Mutating an antibody Fv against Halomonas glutaredoxin 3

Target, glutaredoxin 3 from Halomonas: MKAIVYSKENCGYCVRVKALLKNKGVDVTEILITDENKQHALDALTAANEGATVVVRQVPQVIIDEKYIGGYQQVCKFYGINV

Starting Fv: VH: QVQLQQSDAELVKPGASVKISCKASGYTFTRNLIHWVKQKPEQGLEWIGYISLNSGRAKYNEKFKGKATLTADKSSSTAYMQLNSLTSEDSAVYFCKMLYSPYWGQGTTLTVSS VL: DIVMTQSQKFMSTSLGNRVSVTCKASQNIADLLAWFQQKPGQSPKTLIYSASSRQSGVPDRFTGSGSGTDFTLTINNVQSEDLAEYFCQQLLFPPYTFGGGTKLEIK

The predicted pose of the binder on its target:
Amino acid sequence: MKAIVYSKENCGYCVRVKALLKNKGVDVTEILITDENKQHALDALTAANEGATVVVRQVPQVIIDEKYIGGYQQVCKFYGINV
Amino acid sequence: QVQLQQSDAELVKPGASVKISCKASGYTFTRNLIHWVKQKPEQGLEWIGYISLNSGRAKYNEKFKGKATLTADKSSSTAYMQLNSLTSEDSAVYFCKMLYSPYWGQGTTLTVSS
Amino acid sequence: DIVMTQSQKFMSTSLGNRVSVTCKASQNIADLLAWFQQKPGQSPKTLIYSASSRQSGVPDRFTGSGSGTDFTLTINNVQSEDLAEYFCQQLLFPPYTFGGGTKLEIK
Repeated sequence: MKAIVYSKENCGYCVRVKALLKNKGVDVTEILITDENKQHALDALTAANEGATVVVRQVPQVIIDEKYIGGYQQVCKFYGINV
Repeated sequence: QVQLQQSDAELVKPGASVKISCKASGYTFTRNLIHWVKQKPEQGLEWIGYISLNSGRAKYNEKFKGKATLTADKSSSTAYMQLNSLTSEDSAVYFCKMLYSPYWGQGTTLTVSS
Repeated sequence: DIVMTQSQKFMSTSLGNRVSVTCKASQNIADLLAWFQQKPGQSPKTLIYSASSRQSGVPDRFTGSGSGTDFTLTINNVQSEDLAEYFCQQLLFPPYTFGGGTKLEIK
């Protein structure tokens, strides 16, 4: 199982979601969103979201096995973890 | 550094089919959607749909279901659009593009003439 | 479907003037709007993404503004090379619809 985590510096939920995914044995790739890569990040998130735009208001934004899951709360829900 | 290269212009007869290609090069991401757009002379742009180069899954504007069929060849990073049952209303320039990133194909002119 | 309306099909101006091209969405699209320039015989070129972010290599005389439903592309100090058609596109939901276009003529 592979995940992509879009993140930024100084992001507590990004740290928490990476730890959660690693505890589940998921292979995590982290990508810091910058002004230089924002358009490519939106293209990738949109591709993972069945061609519908992902509105990125906060980080993390997580893709698992090519499917957009969401932020920290949505990843918790994906694993049945109450938050 | 991403480039979208489309196939050459086509002149075809009514009732025929045509297949237009869009090859992506310089791509560094593991997934990509290729979007297709129609432009008739003196008219606006219409979004046709997209194809995933990775999964081969497509989504269509309802207007183009039955007219367009989108396919992909992952190994060559090439998207294809087949247009069926051609009429003069299908005469247009067709573009492939990415949605957010500023990459457009050069366009493929289709002329349907009897 | 989200309808994108560019109310002016044609605009005419003189070199050095300021012009504003407008685009209205039929529903709130936040800042998920792009502006394109298309010169005769060419592919569209991205000018503005996310309503107000200028694409790399685009002159700073092009500015985008607005959010929600009302958007404006402003061209300051119009140059002869700005002779083109200008389109908006909403990027919120498929079908990813375009405005009808605005042709800018320079006298």

The site spans a helical stretch of the target, including Gln39, His40, Asp43 and Ala47, and the following loop around Glu50 to Thr53, with Glu66 nearby. Binder residues carry H: or L: for the heavy or light chain, and target residues have no prefix. Numbering is sequential along each chain, not by an antibody scheme. Every structure and effect reported here comes from prediction, not measurement.

Trial 1. H:Tyr50→Arg likely makes the Fv a looser binder than the starting design. This CDR-H2 tyrosine lies against Gly51 and hydrogen-bonds to the backbone of Glu50 and Gly51. With arginine, the Fv cannot be placed reliably, suggesting that a flexible cation is no substitute for the ring, even near a glutamate.

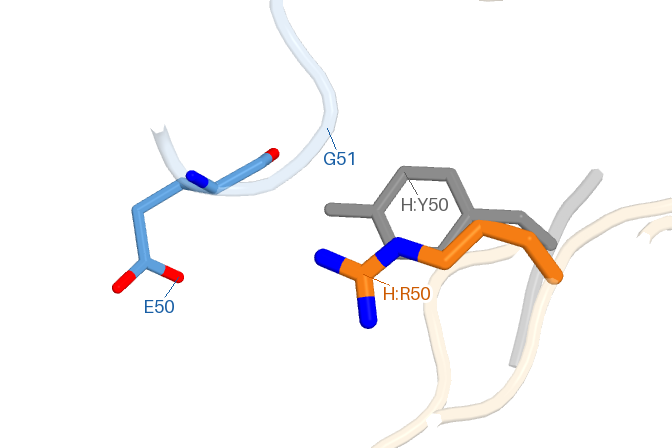
H:Tyr50→Arg beside Glu50 and Gly51, with the old side chain gray, the new one orange and target residues blue. In every panel, a dashed line is a polar contact in that particular model; some don't hold up in repeat predictions, and the text doesn't count them.

Trial 2. Against the starting design, H:Leu99→Val likely loses on binding. The CDR-H3 leucine only grazes Asp43, Thr46 and Thr53, yet the valine variant has an uncertain pose. Such light contacts do not explain the loss; a β-branched residue may alter the loop's shape.

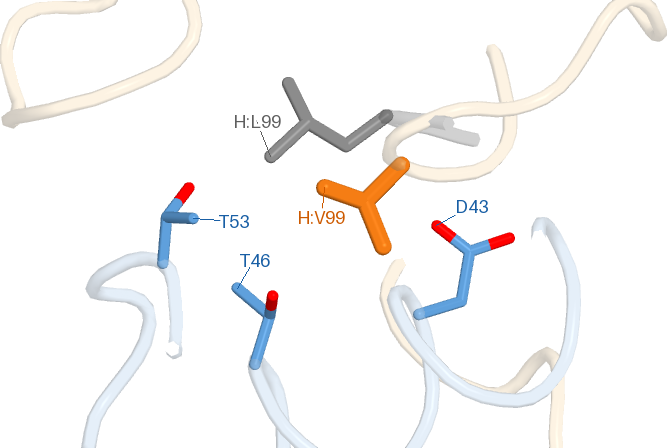
H:Leu99→Val overlaid on the earlier pose, near Asp43, Thr46 and Thr53.

Trial 3. Predicted binding strength for H:Arg31→Tyr seems level with the starting design, which stays in place. In CDR-H1, arginine rests against Ala47 and Glu66, whereas tyrosine meets Ile4 and Glu66. Trading one nonpolar partner for another appears to be an even exchange.

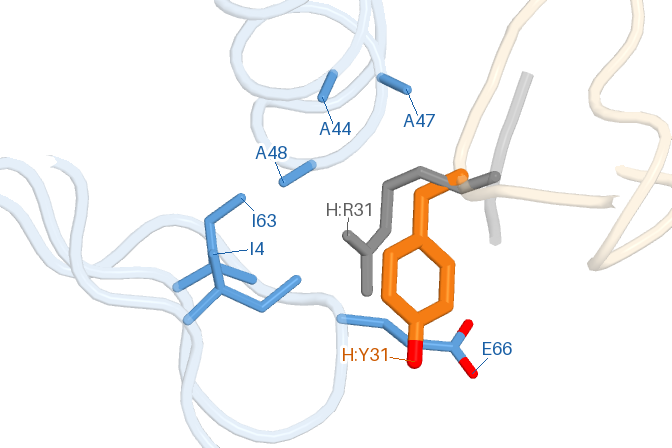
H:Arg31→Tyr among target residues including Ile4, Ala47 and Glu66.

Trial 4. Following L:Pro94→Lys, the Fv is expected to bind less tightly than the starting design. The CDR-L3 proline brushes Gly51 and Ala52, and lysine leaves the binding mode in doubt. These small, uncharged target residues may offer little to compensate a charge.

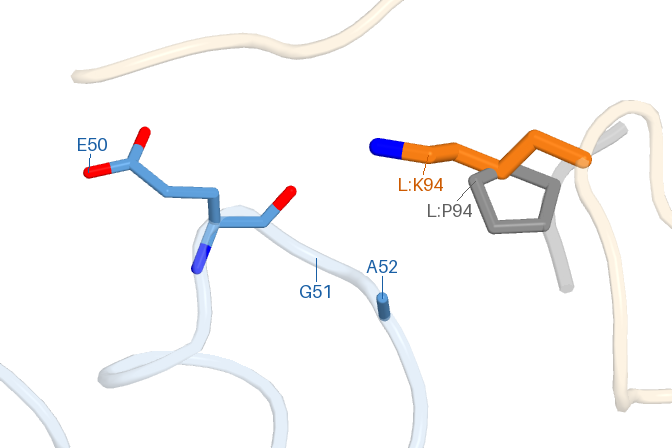
L:Pro94→Lys overlaid on the earlier pose, near Glu50, Gly51 and Ala52.

Trial 5. The L:Leu91→Asp variant is dropped, as it is predicted to bind worse than the starting design. This CDR-L3 leucine hydrogen-bonds to Thr53 through its backbone. Aspartate could in principle do the same, but yields no dependable complex, so the leucine side chain may help position the loop.

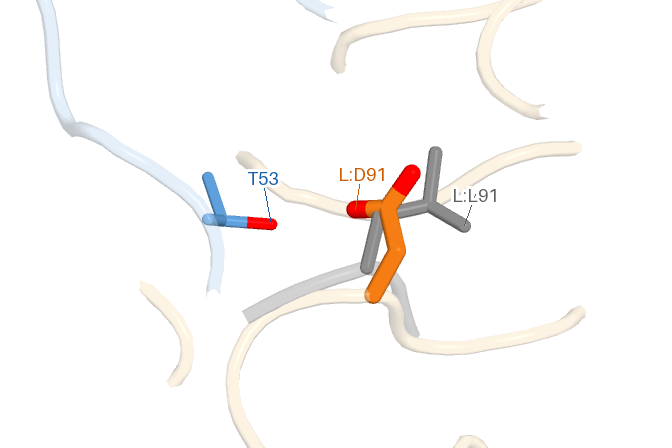
L:Leu91→Asp overlaid on the earlier pose, beside Thr53.

Trial 6. L:Tyr49→Asn likely gives a looser binder than the starting design. Although a framework residue, the tyrosine presses against Gln39. The variant's placement is uncertain, and the shorter asparagine probably cannot replace the ring's broad surface.

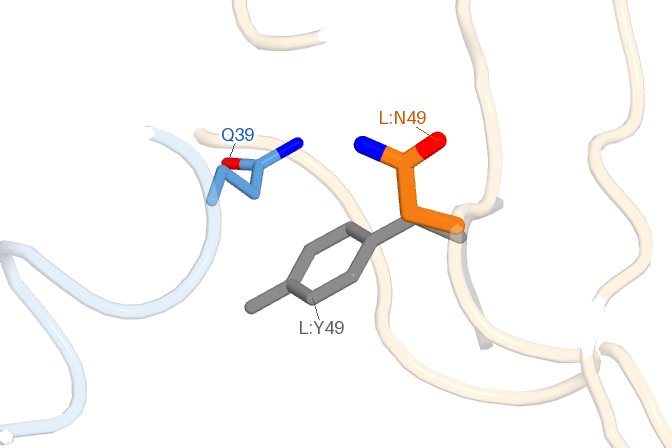
L:Tyr49→Asn overlaid on the earlier pose, beside Gln39.

Trial 7. Against the starting design, L:Pro94→Leu likely wins on binding, and the variant becomes the best design so far. Where proline skims Gly51 and Ala52, leucine skims only Gly51. Elsewhere, L:Tyr96 gains packing against Thr53 while L:Leu32 loses it. With so little direct contact, the benefit may come from a resettling of CDR-L3.

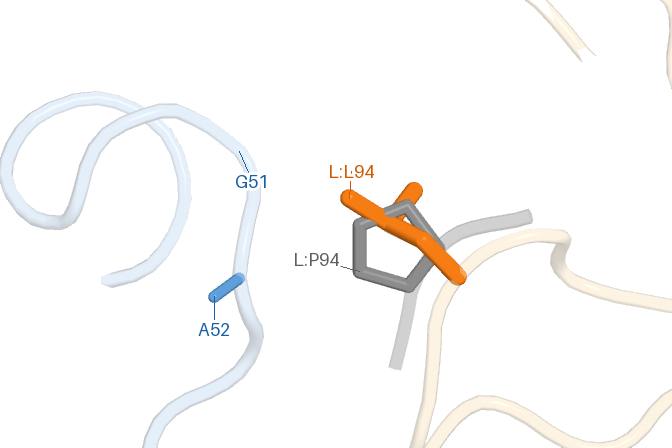
L:Pro94→Leu beside Gly51 and Ala52.

Trial 8. Computed binding strength for H:Leu33→Met is far lower than for the best design so far. In that design, this CDR-H1 leucine sits against Thr46 and Ala47 on the helix. Methionine gives no trustworthy pose despite also being hydrophobic, which suggests that leucine's branched shape matters.

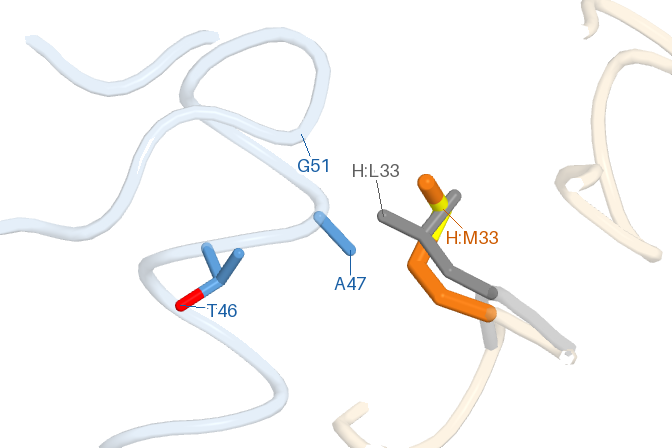
H:Leu33→Met overlaid on the earlier pose, near Thr46, Ala47 and Gly51.

Trial 9. Following H:Asn54→Tyr, the Fv is predicted to bind less tightly than the best design so far. The CDR-H2 asparagine hydrogen-bonds to Glu66, while tyrosine merely leans on it. A carboxylate is probably better served by the hydrogen bond than by contact with a ring.

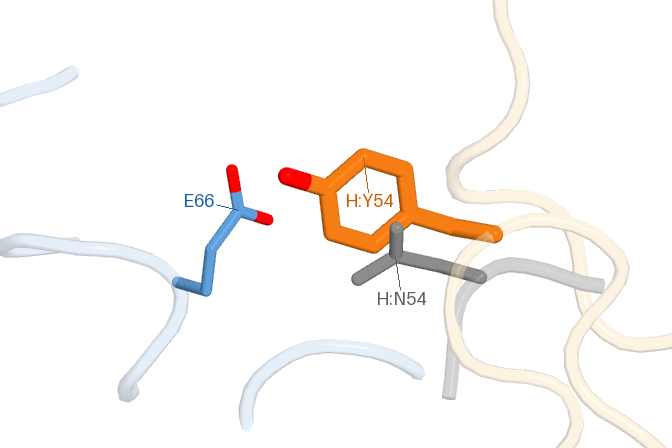
H:Asn54→Tyr beside Glu66.

Trial 10. The L:Leu94→His variant is dropped, with modelled binding far worse than for the best design so far. Histidine turns leucine's faint contact with Gly51 into a hydrogen bond to its backbone. However, the hydrogen bonds from the L:Leu92 backbone to Thr53 and from L:Tyr96 to the Thr53 backbone disappear. The new bond appears to cost the loop part of its hold on Thr53.

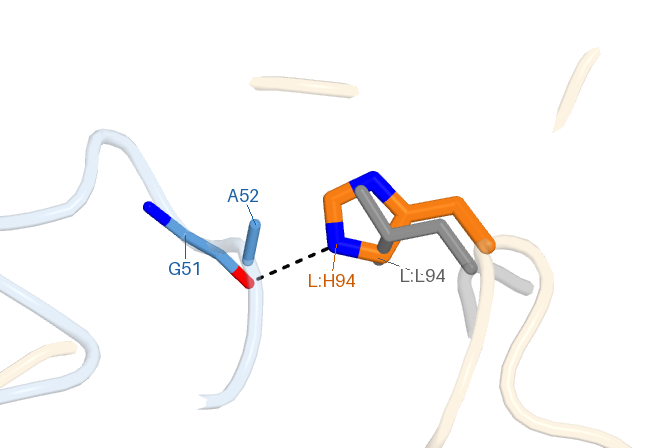
L:Leu94→His beside Gly51 and Ala52.

Trial 11. H:Tyr100→Val likely loosens binding relative to the best design so far. This CDR-H3 tyrosine nestles against Gln39, Leu42 and Thr53, and its backbone hydrogen-bonds to Gln39 and Asp43. Valine gives up the Thr53 contact and the bond to Gln39, perhaps because it is too short to span helix and loop. Light-chain contacts around Thr53 also rearrange, and H:Arg31 loses a salt bridge with Glu66.

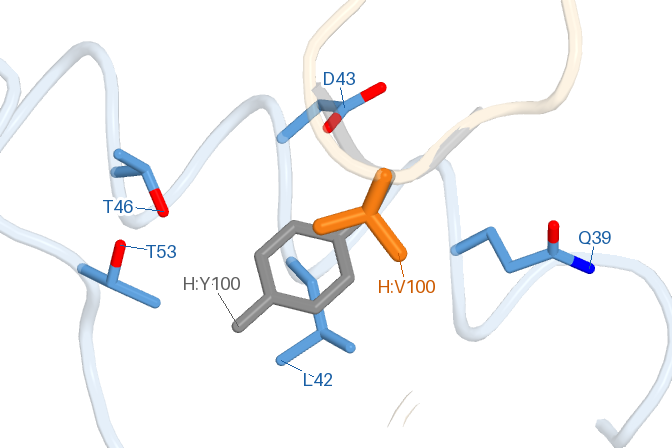
H:Tyr100→Val among Gln39, Leu42, Asp43, Thr46 and Thr53.

Trial 12. Against the best design so far, L:Leu94→Arg likely loses on binding by a wide margin. Leucine hardly reaches Gly51, yet with arginine no convincing complex emerges. Taken with lysine and histidine, this suggests that the position tolerates large polar or basic side chains poorly.

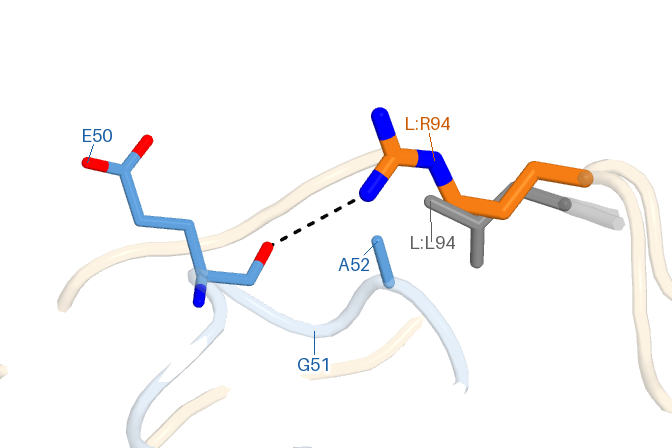
L:Leu94→Arg near Glu50, Gly51 and Ala52.

Trial 13. Predicted binding strength for L:Leu91→Ser falls far below that of the best design so far. Leucine's backbone bonds to Thr53, while the serine variant's pose is too uncertain to read contacts from. As with aspartate, a small polar side chain may remove hydrophobic support for CDR-L3.

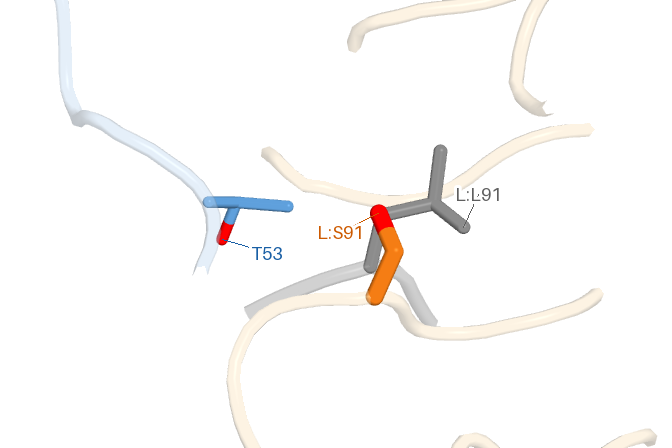
L:Leu91→Ser overlaid on the earlier pose, beside Thr53.

Trial 14. Following H:Arg57→Tyr, the Fv is expected to bind much less tightly than the best design so far. The CDR-H2 arginine forms a salt bridge with Glu50, which neutral tyrosine cannot reproduce. The variant has no well-defined placement, consistent with that charge pair serving as an anchor.

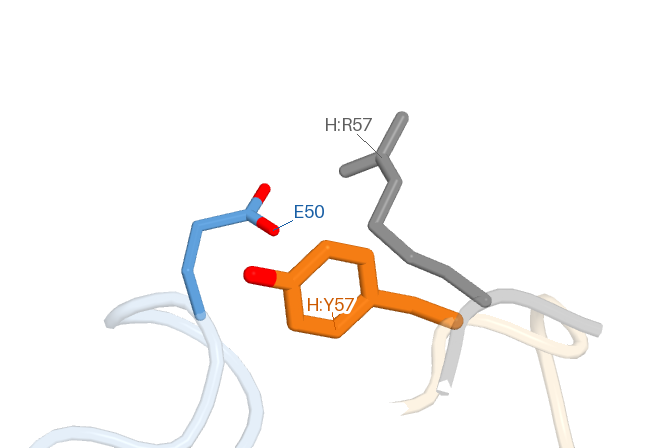
H:Arg57→Tyr overlaid on the earlier pose, beside Glu50.

Trial 15. The H:Tyr100→Phe variant is a keeper, predicted to bind far better than the best design so far, and the mutation joins L:Leu94. Phenylalanine retains tyrosine's contacts and adds packing against Asp43. Elsewhere, H:Tyr50 settles against Glu50 and L:Leu94 against Ala52. At Thr53, L:Tyr96 trades packing for a hydrogen bond, and the L:Leu92 backbone bond is lost. Given the valine result, the ring seems valuable, and it may seat better without the hydroxyl.

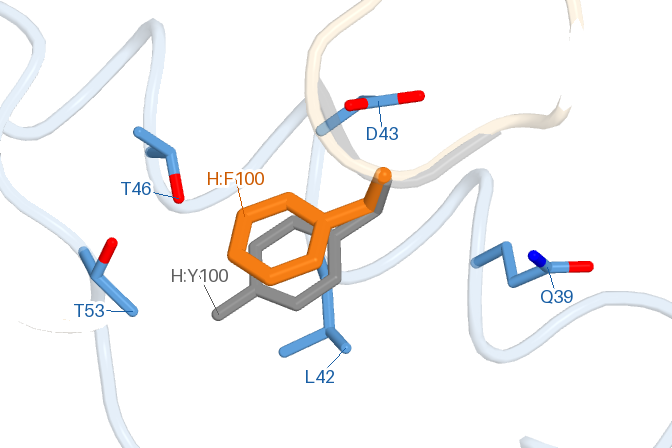
H:Tyr100→Phe among Gln39, Leu42, Asp43, Thr46 and Thr53.

Trial 16. L:Leu32→Met likely makes binding neither tighter nor looser than in the best design so far, and is not carried forward. The CDR-L1 leucine has only a glancing contact with Thr53, while methionine lies against Val55. That new contact apparently adds little.

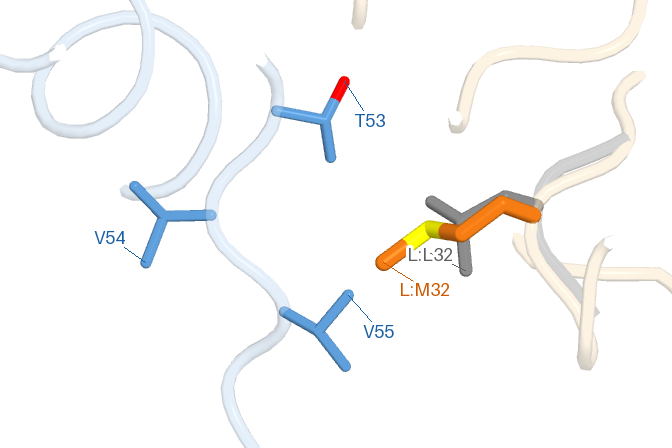
L:Leu32→Met near Thr53, Val54 and Val55.

The best design overall carries L:Pro94→Leu and H:Tyr100→Phe. Its interface is modelled with confidence, and it is predicted to bind far better than the starting design.

Final Fv: VH: QVQLQQSDAELVKPGASVKISCKASGYTFTRNLIHWVKQKPEQGLEWIGYISLNSGRAKYNEKFKGKATLTADKSSSTAYMQLNSLTSEDSAVYFCKMLFSPYWGQGTTLTVSS VL: DIVMTQSQKFMSTSLGNRVSVTCKASQNIADLLAWFQQKPGQSPKTLIYSASSRQSGVPDRFTGSGSGTDFTLTINNVQSEDLAEYFCQQLLFLPYTFGGGTKLEIK

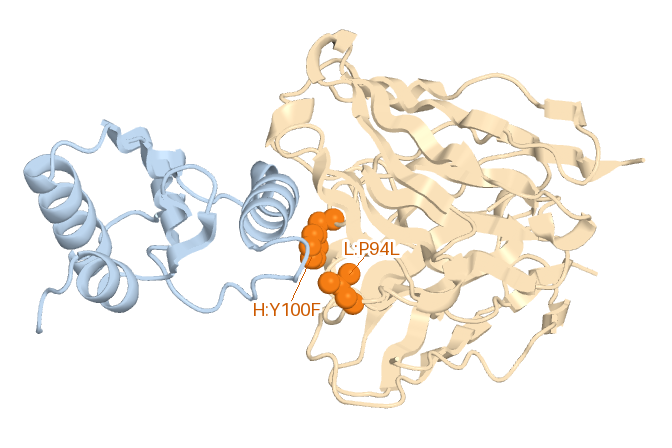
The final complex, with the target pale blue, the binder pale orange and the side chains of L:Leu94 and H:Phe100 as orange spheres.

On the target's helix, the predictions favor an aromatic ring without a hydroxyl at H:100, touching Gln39, Leu42 and Asp43 and reaching across to Thr53. They also favor leucine at H:33 against Ala47 and tyrosine at L:49 against Gln39. Hydrogen bonds from H:Ser101 to His40 and Asp43, and from L:Gln55 to Gln39, add to this patch, though no trial tests them.

On the target's loops, they favor tyrosine at H:50 for the backbone around Glu50, arginine at H:57 for that residue's charge, and asparagine over tyrosine at H:54 near Glu66. Leucine is preferred at L:91 and L:94, alongside the hydrogen bonds from L:Tyr96 to Gly51 and Thr53.

The predictions argue against polar or charged replacements at L:91 and L:94, giving up the contacting aromatic rings, and even conservative swaps such as methionine at H:33 or valine at H:99. Positions H:31 and L:32 each tolerate the one mutation tried, with no expected gain.